Researcher: A threonine on one of the target's strands, between a proline and a tryptophan, lies under all three binding loops of this nanobody. The target is an (S)-ureidoglycine aminohydrolase cupin domain-containing protein.

Target sequence: MSQIGIEKGLSLQEAKRRGVFAWPTWECAASIFPWTYDADEECYLLEGRVEVTPEGGEPVSFGAGDYVRFPAGMSCTWRVIEPVRKHYVFR

Starting nanobody: QVQLVESGGGLVQAGGSLRLSCAASGSIFRLNSMGWYRQAPGKQRELVAVIYSDGLTIYADSVEGRSTISSDNAKNTVYLQLSSLKPEDTAVYYCNANYDRGDGPPDVEMYWGQGTQVTVSS

The predicted pose of the binder on its target:
Amino acid sequence: MSQIGIEKGLSLQEAKRRGVFAWPTWECAASIFPWTYDADEECYLLEGRVEVTPEGGEPVSFGAGDYVRFPAGMSCTWRVIEPVRKHYVFR
Amino acid sequence: QVQLVESGGGLVQAGGSLRLSCAASGSIFRLNSMGWYRQAPGKQRELVAVIYSDGLTIYADSVEGRSTISSDNAKNTVYLQLSSLKPEDTAVYYCNANYDRGDGPPDVEMYWGQGTQVTVSS
């Protein structure tokens, strides 16, 4: 099973260079929900604090300023602790 | 369904200014963001400016200091004021909006307008 990848504290300048702001924007209030990835996802969080727990795995935390990759095929539980704003793309 | 209509494009001399408008209409549940993007011939579409639901703004480096994005949420309209225009600003400018459909997370629809031409002569 592939792992969640995190680049912590990606600068705004580097996020712009990667073109993340042309990707769809998602916002989510504090909540807990299950999710299954049908495709790899890359995202950049502008705001929020989140804990994602893969099925059978350990929780992974990330938040504002982090660039995160999620592997296709992973089932998980999202725990949004502080409201999220992110741009994301599926690969 | 959401429809986006851009206006305000045209021909302008270098050093001039334009104000672009984008009005959203249709069934809108919750706006996440609206923004302006541009595409010059033979180039990829690039960010110009984006404004989020709480008024946060992000600008492309190429227009920072010479552009202002603003919104009138009562009218579901976003504006882009461009000044000190350069020939390199010549492009089709597209409005973009991201709306939540209300079907639960994560469920976002992204809409694009048909674009408005901006041509900056030297």

Modeller: That threonine is T25, numbering each chain sequentially rather than by an antibody scheme. All structures and outcomes here are computed, not measured. Each variant is compared with the parent sequence, the best design so far.

Researcher: Take Y59L/V108L. The binder's Y59, in CDR2, hydrogen-bonds through its backbone to the target's K16, and V108, in CDR3, rests on the target's T25 and W26. Is the binder better or worse?

Modeller: It is predicted to be worse, with no reliable placement on the target. A longer leucine may crowd the strand at 108, but either change could be responsible.

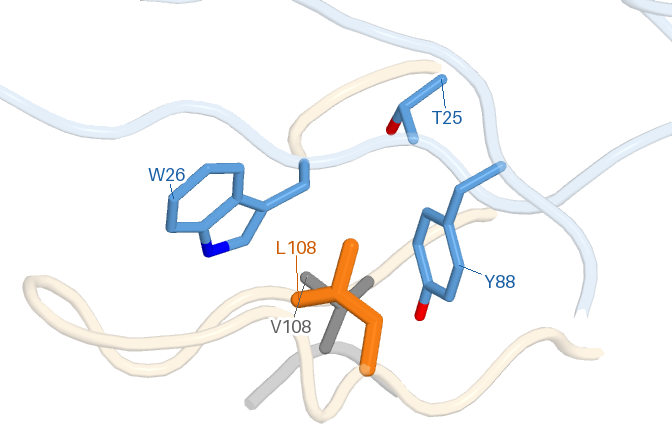
V108L near the target's T25, W26 and Y88, with the old side chain gray, the new one orange and target residues blue. Dashes in these pictures mark polar contacts in a single prediction; the discussion ignores those that don't recur across predictions.

Researcher: In CDR1, L31 grazes the target's E27, while N32 bonds to the T25 backbone and lies against T25 and E27. Is the effect of L31F/N32D positive, negative or null?

Modeller: Negative, by prediction. F31 finds no stable contact. D32 bonds to the backbone of E27 instead of T25, setting acid beside acid, which is probably unfavorable. The binder's S53 also loses its bond to the target's R85.

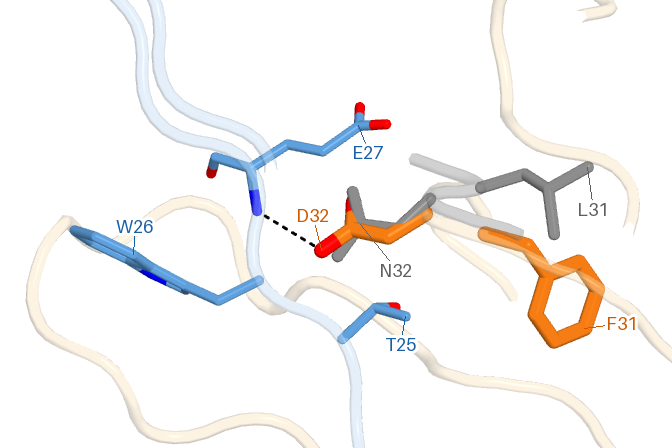
L31F/N32D beside the target's T25, W26 and E27.

Researcher: The binder's S33, also in CDR1, nestles against T25 and hydrogen-bonds to it. Is binding preserved, improved or reduced by S33R?

Modeller: Predicted binding is greatly reduced, and the docking becomes uncertain. Serine makes its bond at very short range, where arginine probably has no room.

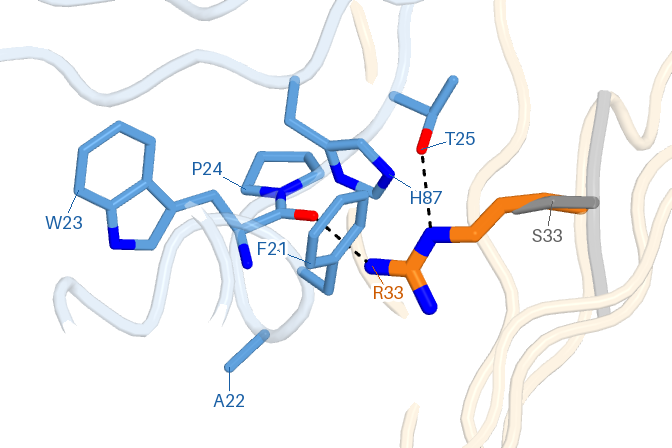
S33R with the target's F21 through T25 and H87.

Researcher: S53, in CDR2, bonds to the target's E27 and R85. N98, in CDR3, covers P24 and T25 and bonds to the T25 backbone. Does S53W/N98L gain or lose affinity?

Modeller: It is expected to lose a great deal, and no dependable complex emerges. Both changes put hydrophobic groups where polar ones supplied bonds, though their effects can't be separated.

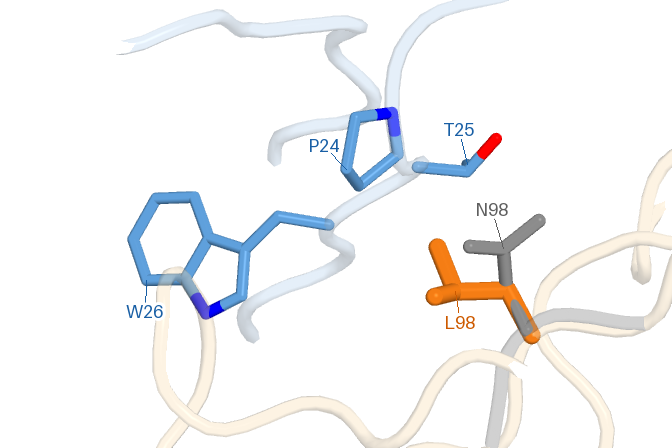
N98L laid onto the earlier design's pose, near the target's P24, T25 and W26.

Researcher: Y59 has its backbone bond to K16, and P106, in CDR3, leans on the target's W35. Briefly, Y59R/P106D and binding?

Modeller: It improves predicted binding and becomes the parent sequence. R59 keeps the backbone bond. D106 forms a salt bridge with the target's K86, bonds through its backbone to Y88 and lies against Y88 and F90, despite the acidic E41 nearby. The binder's R30 gains a salt bridge with E27, while S53 releases R85. The wider CDR3 footprint may explain the gain, but neither change is tested alone.

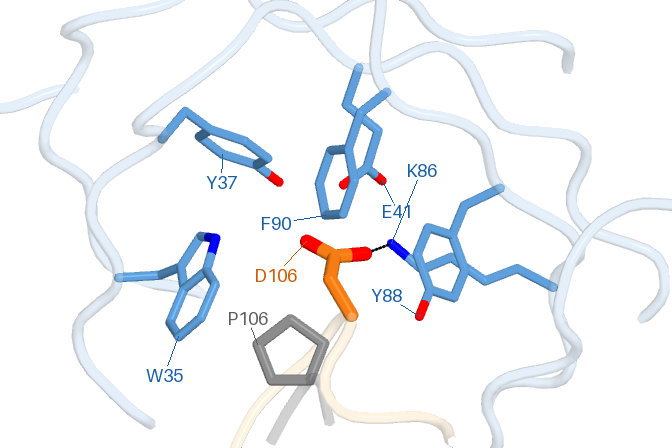
P106D, with the old binder laid onto the new pose, among the target's W35, E41, K86, Y88 and F90.

Researcher: In CDR2, S53 now bonds only to E27, and L56 brushes the target's L46, E47 and R85. Does S53G/L56S make a better or worse binder?

Modeller: A much worse one in the prediction, without a clear binding position. Glycine removes the hydroxyl and may loosen the loop, and the smaller residue at 56 could contribute.

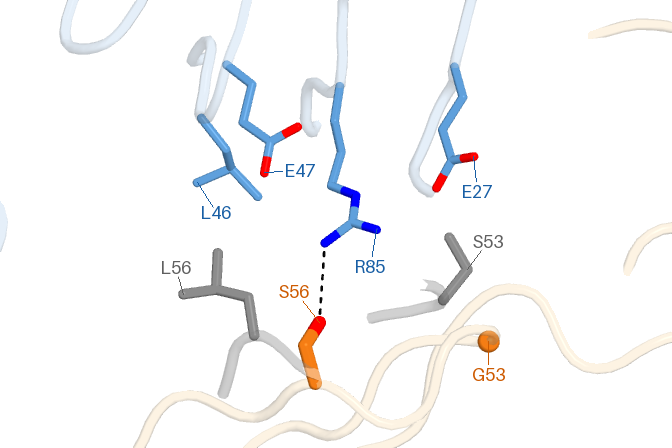
S53G/L56S near the target's E27, L46, E47 and R85.

Researcher: Y52, in CDR2, fits against the target's T25, L46, R85 and H87 and hydrogen-bonds to H87. G104, in CDR3, makes a backbone bond to W26. What is the effect of Y52D/G104L?

Modeller: The computed effect is strongly negative, and the pose is unresolved. Aspartate probably can't fill the ring's space, and leucine may resist a backbone shape that glycine allows.

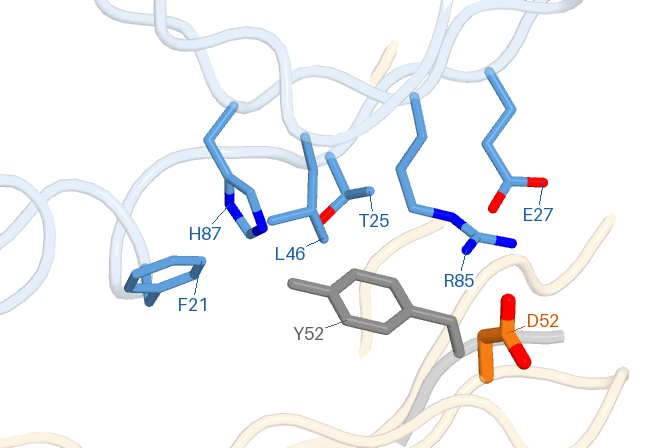
Y52D laid onto the earlier design's pose, near the target's T25, L46, R85 and H87.

Researcher: Y52H/D106F changes that same tyrosine, plus the aspartate touching the target's K86, Y88 and F90. Is binding preserved?

Modeller: It is predicted to fall sharply, with no trustworthy docking. Histidine is aromatic and polar, but shorter than tyrosine, and phenylalanine cannot form the K86 salt bridge. Either could matter.

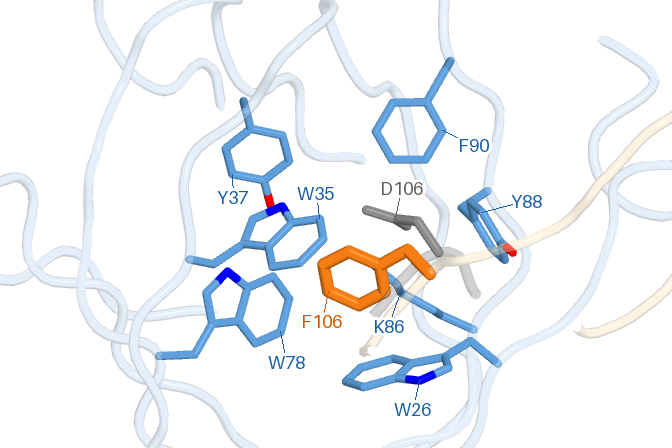
D106F among the target's W35, K86, Y88 and F90.

Researcher: Y52I/D100L replaces the ring against L46 and H87, along with a CDR3 aspartate that skims the target's W26 and E27. Affinity gained or lost?

Modeller: Much is lost, as modelled, and the binder has no settled position. Isoleucine is hydrophobic but lacks tyrosine's flat ring and hydroxyl. The part played by L100 is unknown.

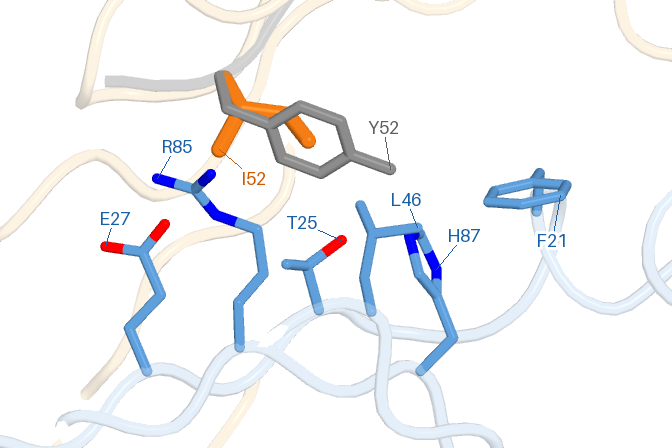
Y52I laid onto the earlier design's pose, near the target's T25, L46, R85 and H87.

Researcher: R30, in CDR1, has its salt bridge with E27, and D107, in CDR3, just reaches the target's Y88. Briefly, R30V/D107L?

Modeller: There is little predicted effect, and the parent sequence stays. V30 has no lasting contact, and L107 still only grazes Y88. The salt bridge seems dispensable, perhaps because water competes for exposed charges.

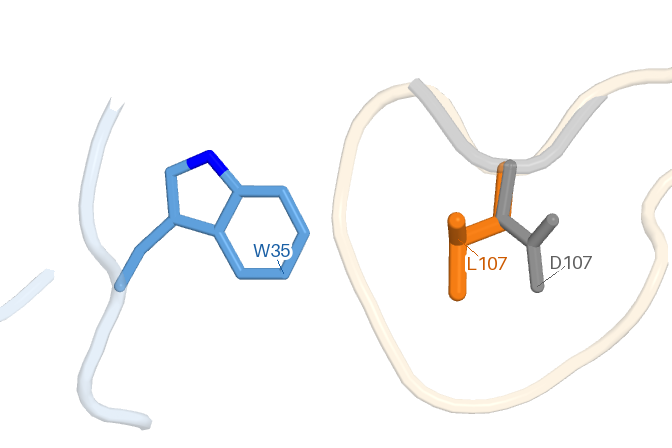
D107L near the target's W35.

Researcher: The binder's N32 and N98 both touch T25 and bond to its backbone. Is N32H/N98D a better or worse binder?

Modeller: Far worse, the prediction says, with no credible pose. An asparagine amide can both donate and accept hydrogen bonds. Aspartate's side chain only accepts, and histidine is bulkier, so both changes could disturb the fit.

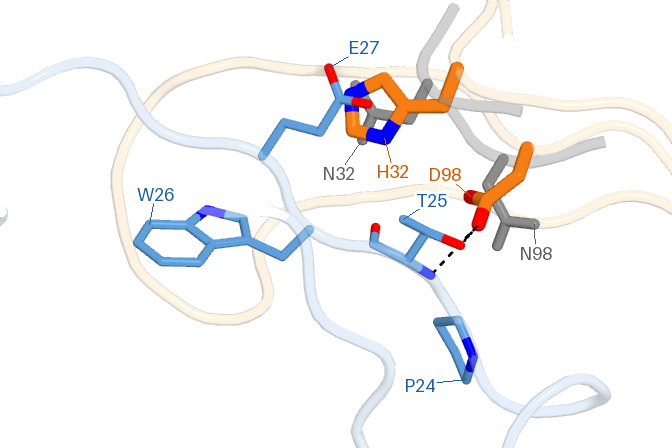
N32H/N98D beside the target's P24 through E27.

Researcher: D54, in CDR2, forms a salt bridge with the target's R85 while sitting near the acidic E47. G104 has its backbone bond to W26. Is D54A/G104L positive, negative or null?

Modeller: Strongly negative by computation, leaving the placement in doubt. Alanine would relieve the repulsion but sacrifice the bridge. G104L again comes with another change, so its own cost remains unclear.

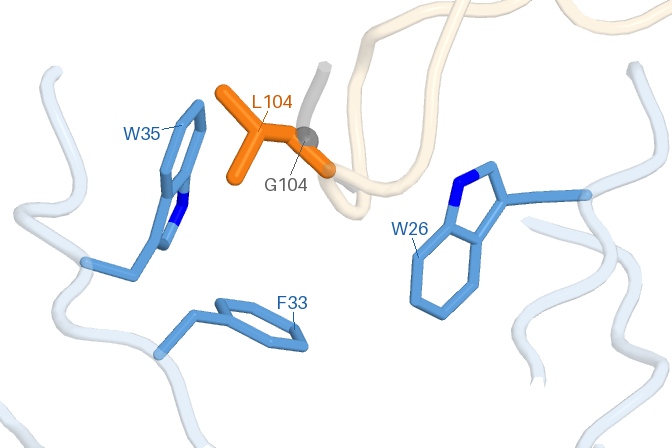
G104L near the target's W26, F33 and W35.

Researcher: N32L alone replaces the amide that bonds to the T25 backbone and touches E27. What happens to binding?

Modeller: It is greatly reduced in the prediction, and no convincing complex forms. Leucine is close to asparagine in size, which suggests that this spot needs hydrogen bonding as well as shape.

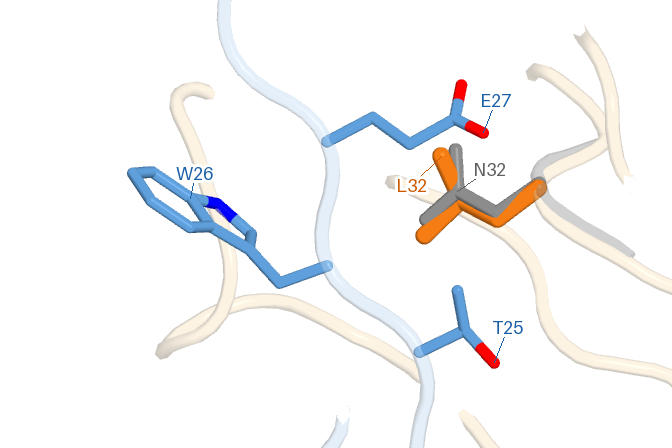
N32L laid onto the earlier design's pose, beside the target's T25, W26 and E27.

Researcher: Y52P/S53R changes the neighbors that bond to the target's H87 and E27. Does it gain or lose affinity?

Modeller: It loses heavily in predicted affinity, and the docking is unreliable. Arginine could in principle pair with E27, but the target's R85 is close. Proline also removes the aromatic ring and constrains the backbone.

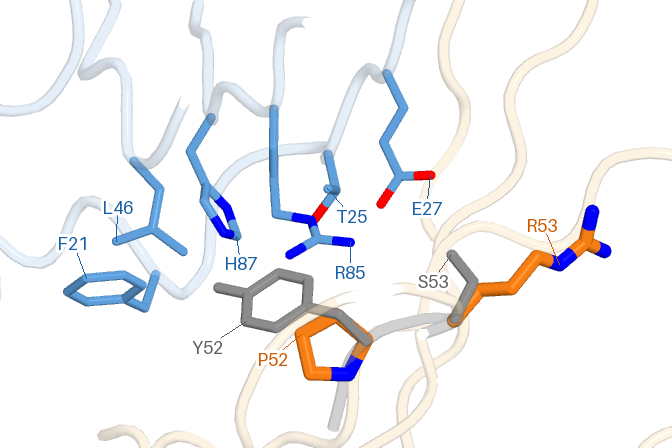
Y52P/S53R laid onto the earlier design's pose, near the target's E27, L46, R85 and H87.

Researcher: The binder's D100 only skims W26 and E27. Briefly, D100N and binding?

Modeller: Predicted binding improves, and this is the new parent sequence. N100 bonds to the E27 backbone. The amide probably helps by adding a donor and removing a negative charge beside the glutamate. Elsewhere, the binder's I58 leaves the target's L46, and D106 touches W35 but loses its K86 salt bridge, so that bridge seems optional.

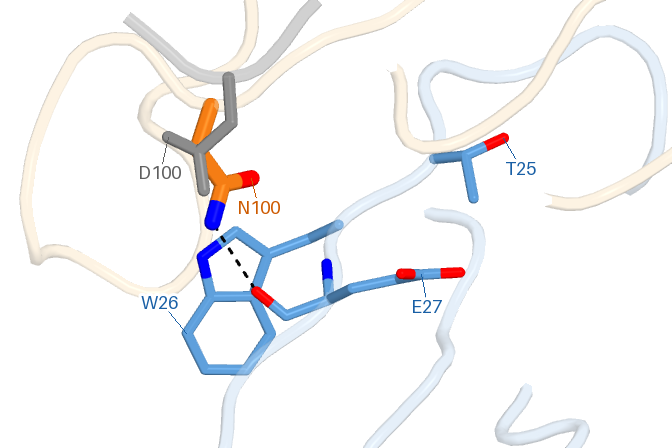
D100N beside the target's T25, W26 and E27.

Researcher: L31 now has no stable contact, and D103, in CDR3, grazes the target's W26. Is L31F/D103L better or worse?

Modeller: It is a better binder by prediction, and both changes are carried forward. F31 still has no steady partner, and L103 only brushes W26 and F33. The binder's I58 shifts from the target's L12 back to L46, and R30 loses its salt bridge. These contacts don't explain the gain.

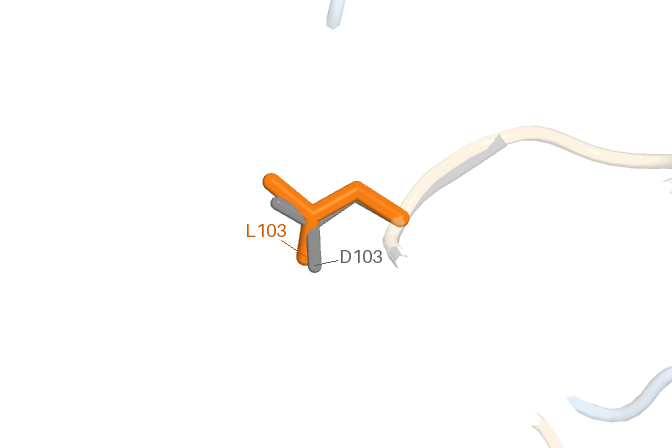
D103L, with no target residue close enough to be drawn.

Researcher: N32 still bonds to the T25 backbone and lies against T25 and E27. What is the effect of N32S?

Modeller: The predicted effect is negative. S32 touches both residues but loses the bond, probably because it is too short. Framework contacts gained by the binder's Y37 with the target's F21, and by D61 with Q13, don't compensate.

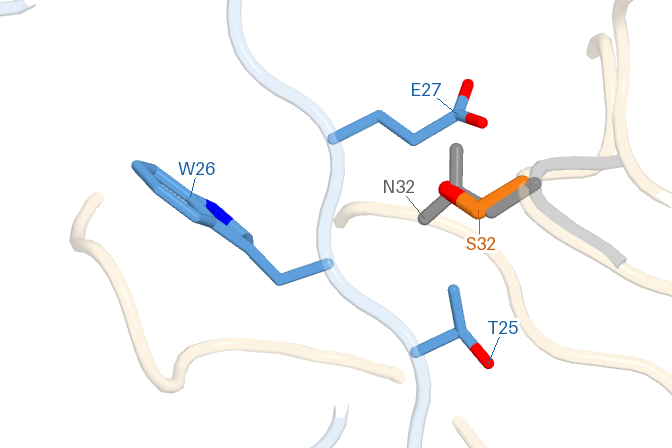
N32S beside the target's T25, W26 and E27.

Researcher: S53 bonds to E27, and M110, in CDR3, rests on the target's P24. Is binding preserved, improved or reduced by S53D/M110W?

Modeller: Greatly reduced, as computed. D53 gains a salt bridge with R85 but sits near the like charge of E27. W110 spreads over A22, W23 and P24. The binder's I58 picks up L12 and N100 picks up W26, yet N32 no longer rests against T25 and S33 loses its hold there. The added contacts may come at the price of the central fit.

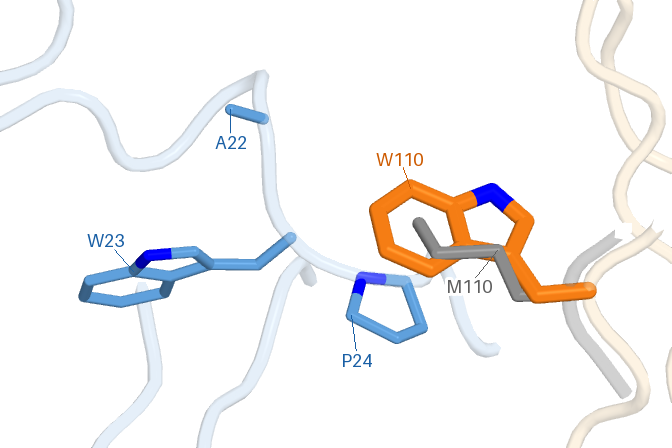
M110W against the target's A22, W23 and P24.

Researcher: Y52 still fits against T25, L46, R85 and H87, while L56 lightly touches E47 and R85. Does Y52Q/L56D gain or lose affinity?

Modeller: A large loss is predicted, with no well-defined pose. Glutamine can hydrogen-bond but has no ring, and D56 would bring an acid near the target's E47.

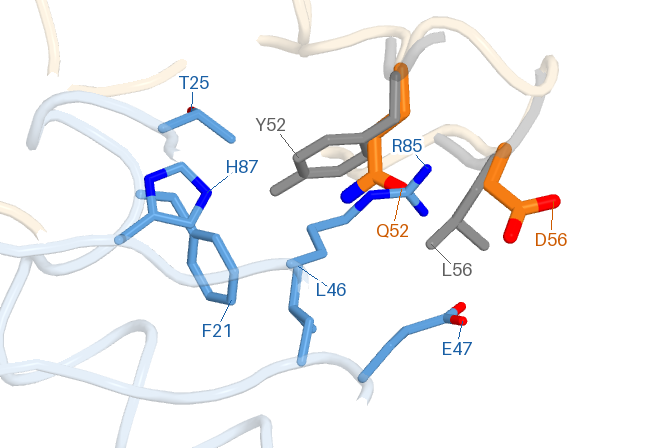
Y52Q/L56D laid onto the earlier design's pose, near the target's L46, E47, R85 and H87.

Researcher: Which design is best overall?

Modeller: The one carrying L31F/Y59R/D100N/D103L/P106D. It is predicted to bind far better than the start, and its modelled interface is confident.

Final sequence: QVQLVESGGGLVQAGGSLRLSCAASGSIFRFNSMGWYRQAPGKQRELVAVIYSDGLTIRADSVEGRSTISSDNAKNTVYLQLSSLKPEDTAVYYCNANYNRGLGPDDVEMYWGQGTQVTVSS

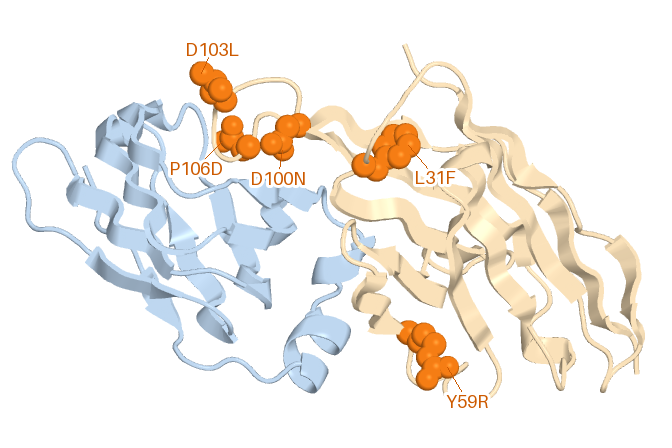
The final complex, with the target pale blue, the binder pale orange and side chains that differ from the start as orange spheres.

Researcher: What does this target want from a binder?

Modeller: The predictions favor compact, neutral, polar side chains along the target's P24 to E27 stretch. Single changes support asparagine at the binder's 32 and 100 and serine at 33. N98 and S53 fit that pattern, and Y52 appears to need its ring and hydroxyl against L46 and H87, though these three are only changed in pairs.

In CDR3, the favored design has G104 through V108 lying across the target's W26, F33, W35, Y88 and F90, with backbone bonds to W26, K86 and Y88. The binder's Y37, L47 and I58 cover the target's F21 and A22, while D54 pairs with R85 and D61 with K16. Positions 30, 31, 103 and 107 seem tolerant of hydrophobic residues.

The predictions argue against crowding T25, giving up bonds to its backbone, replacing Y52 or placing acids beside E27.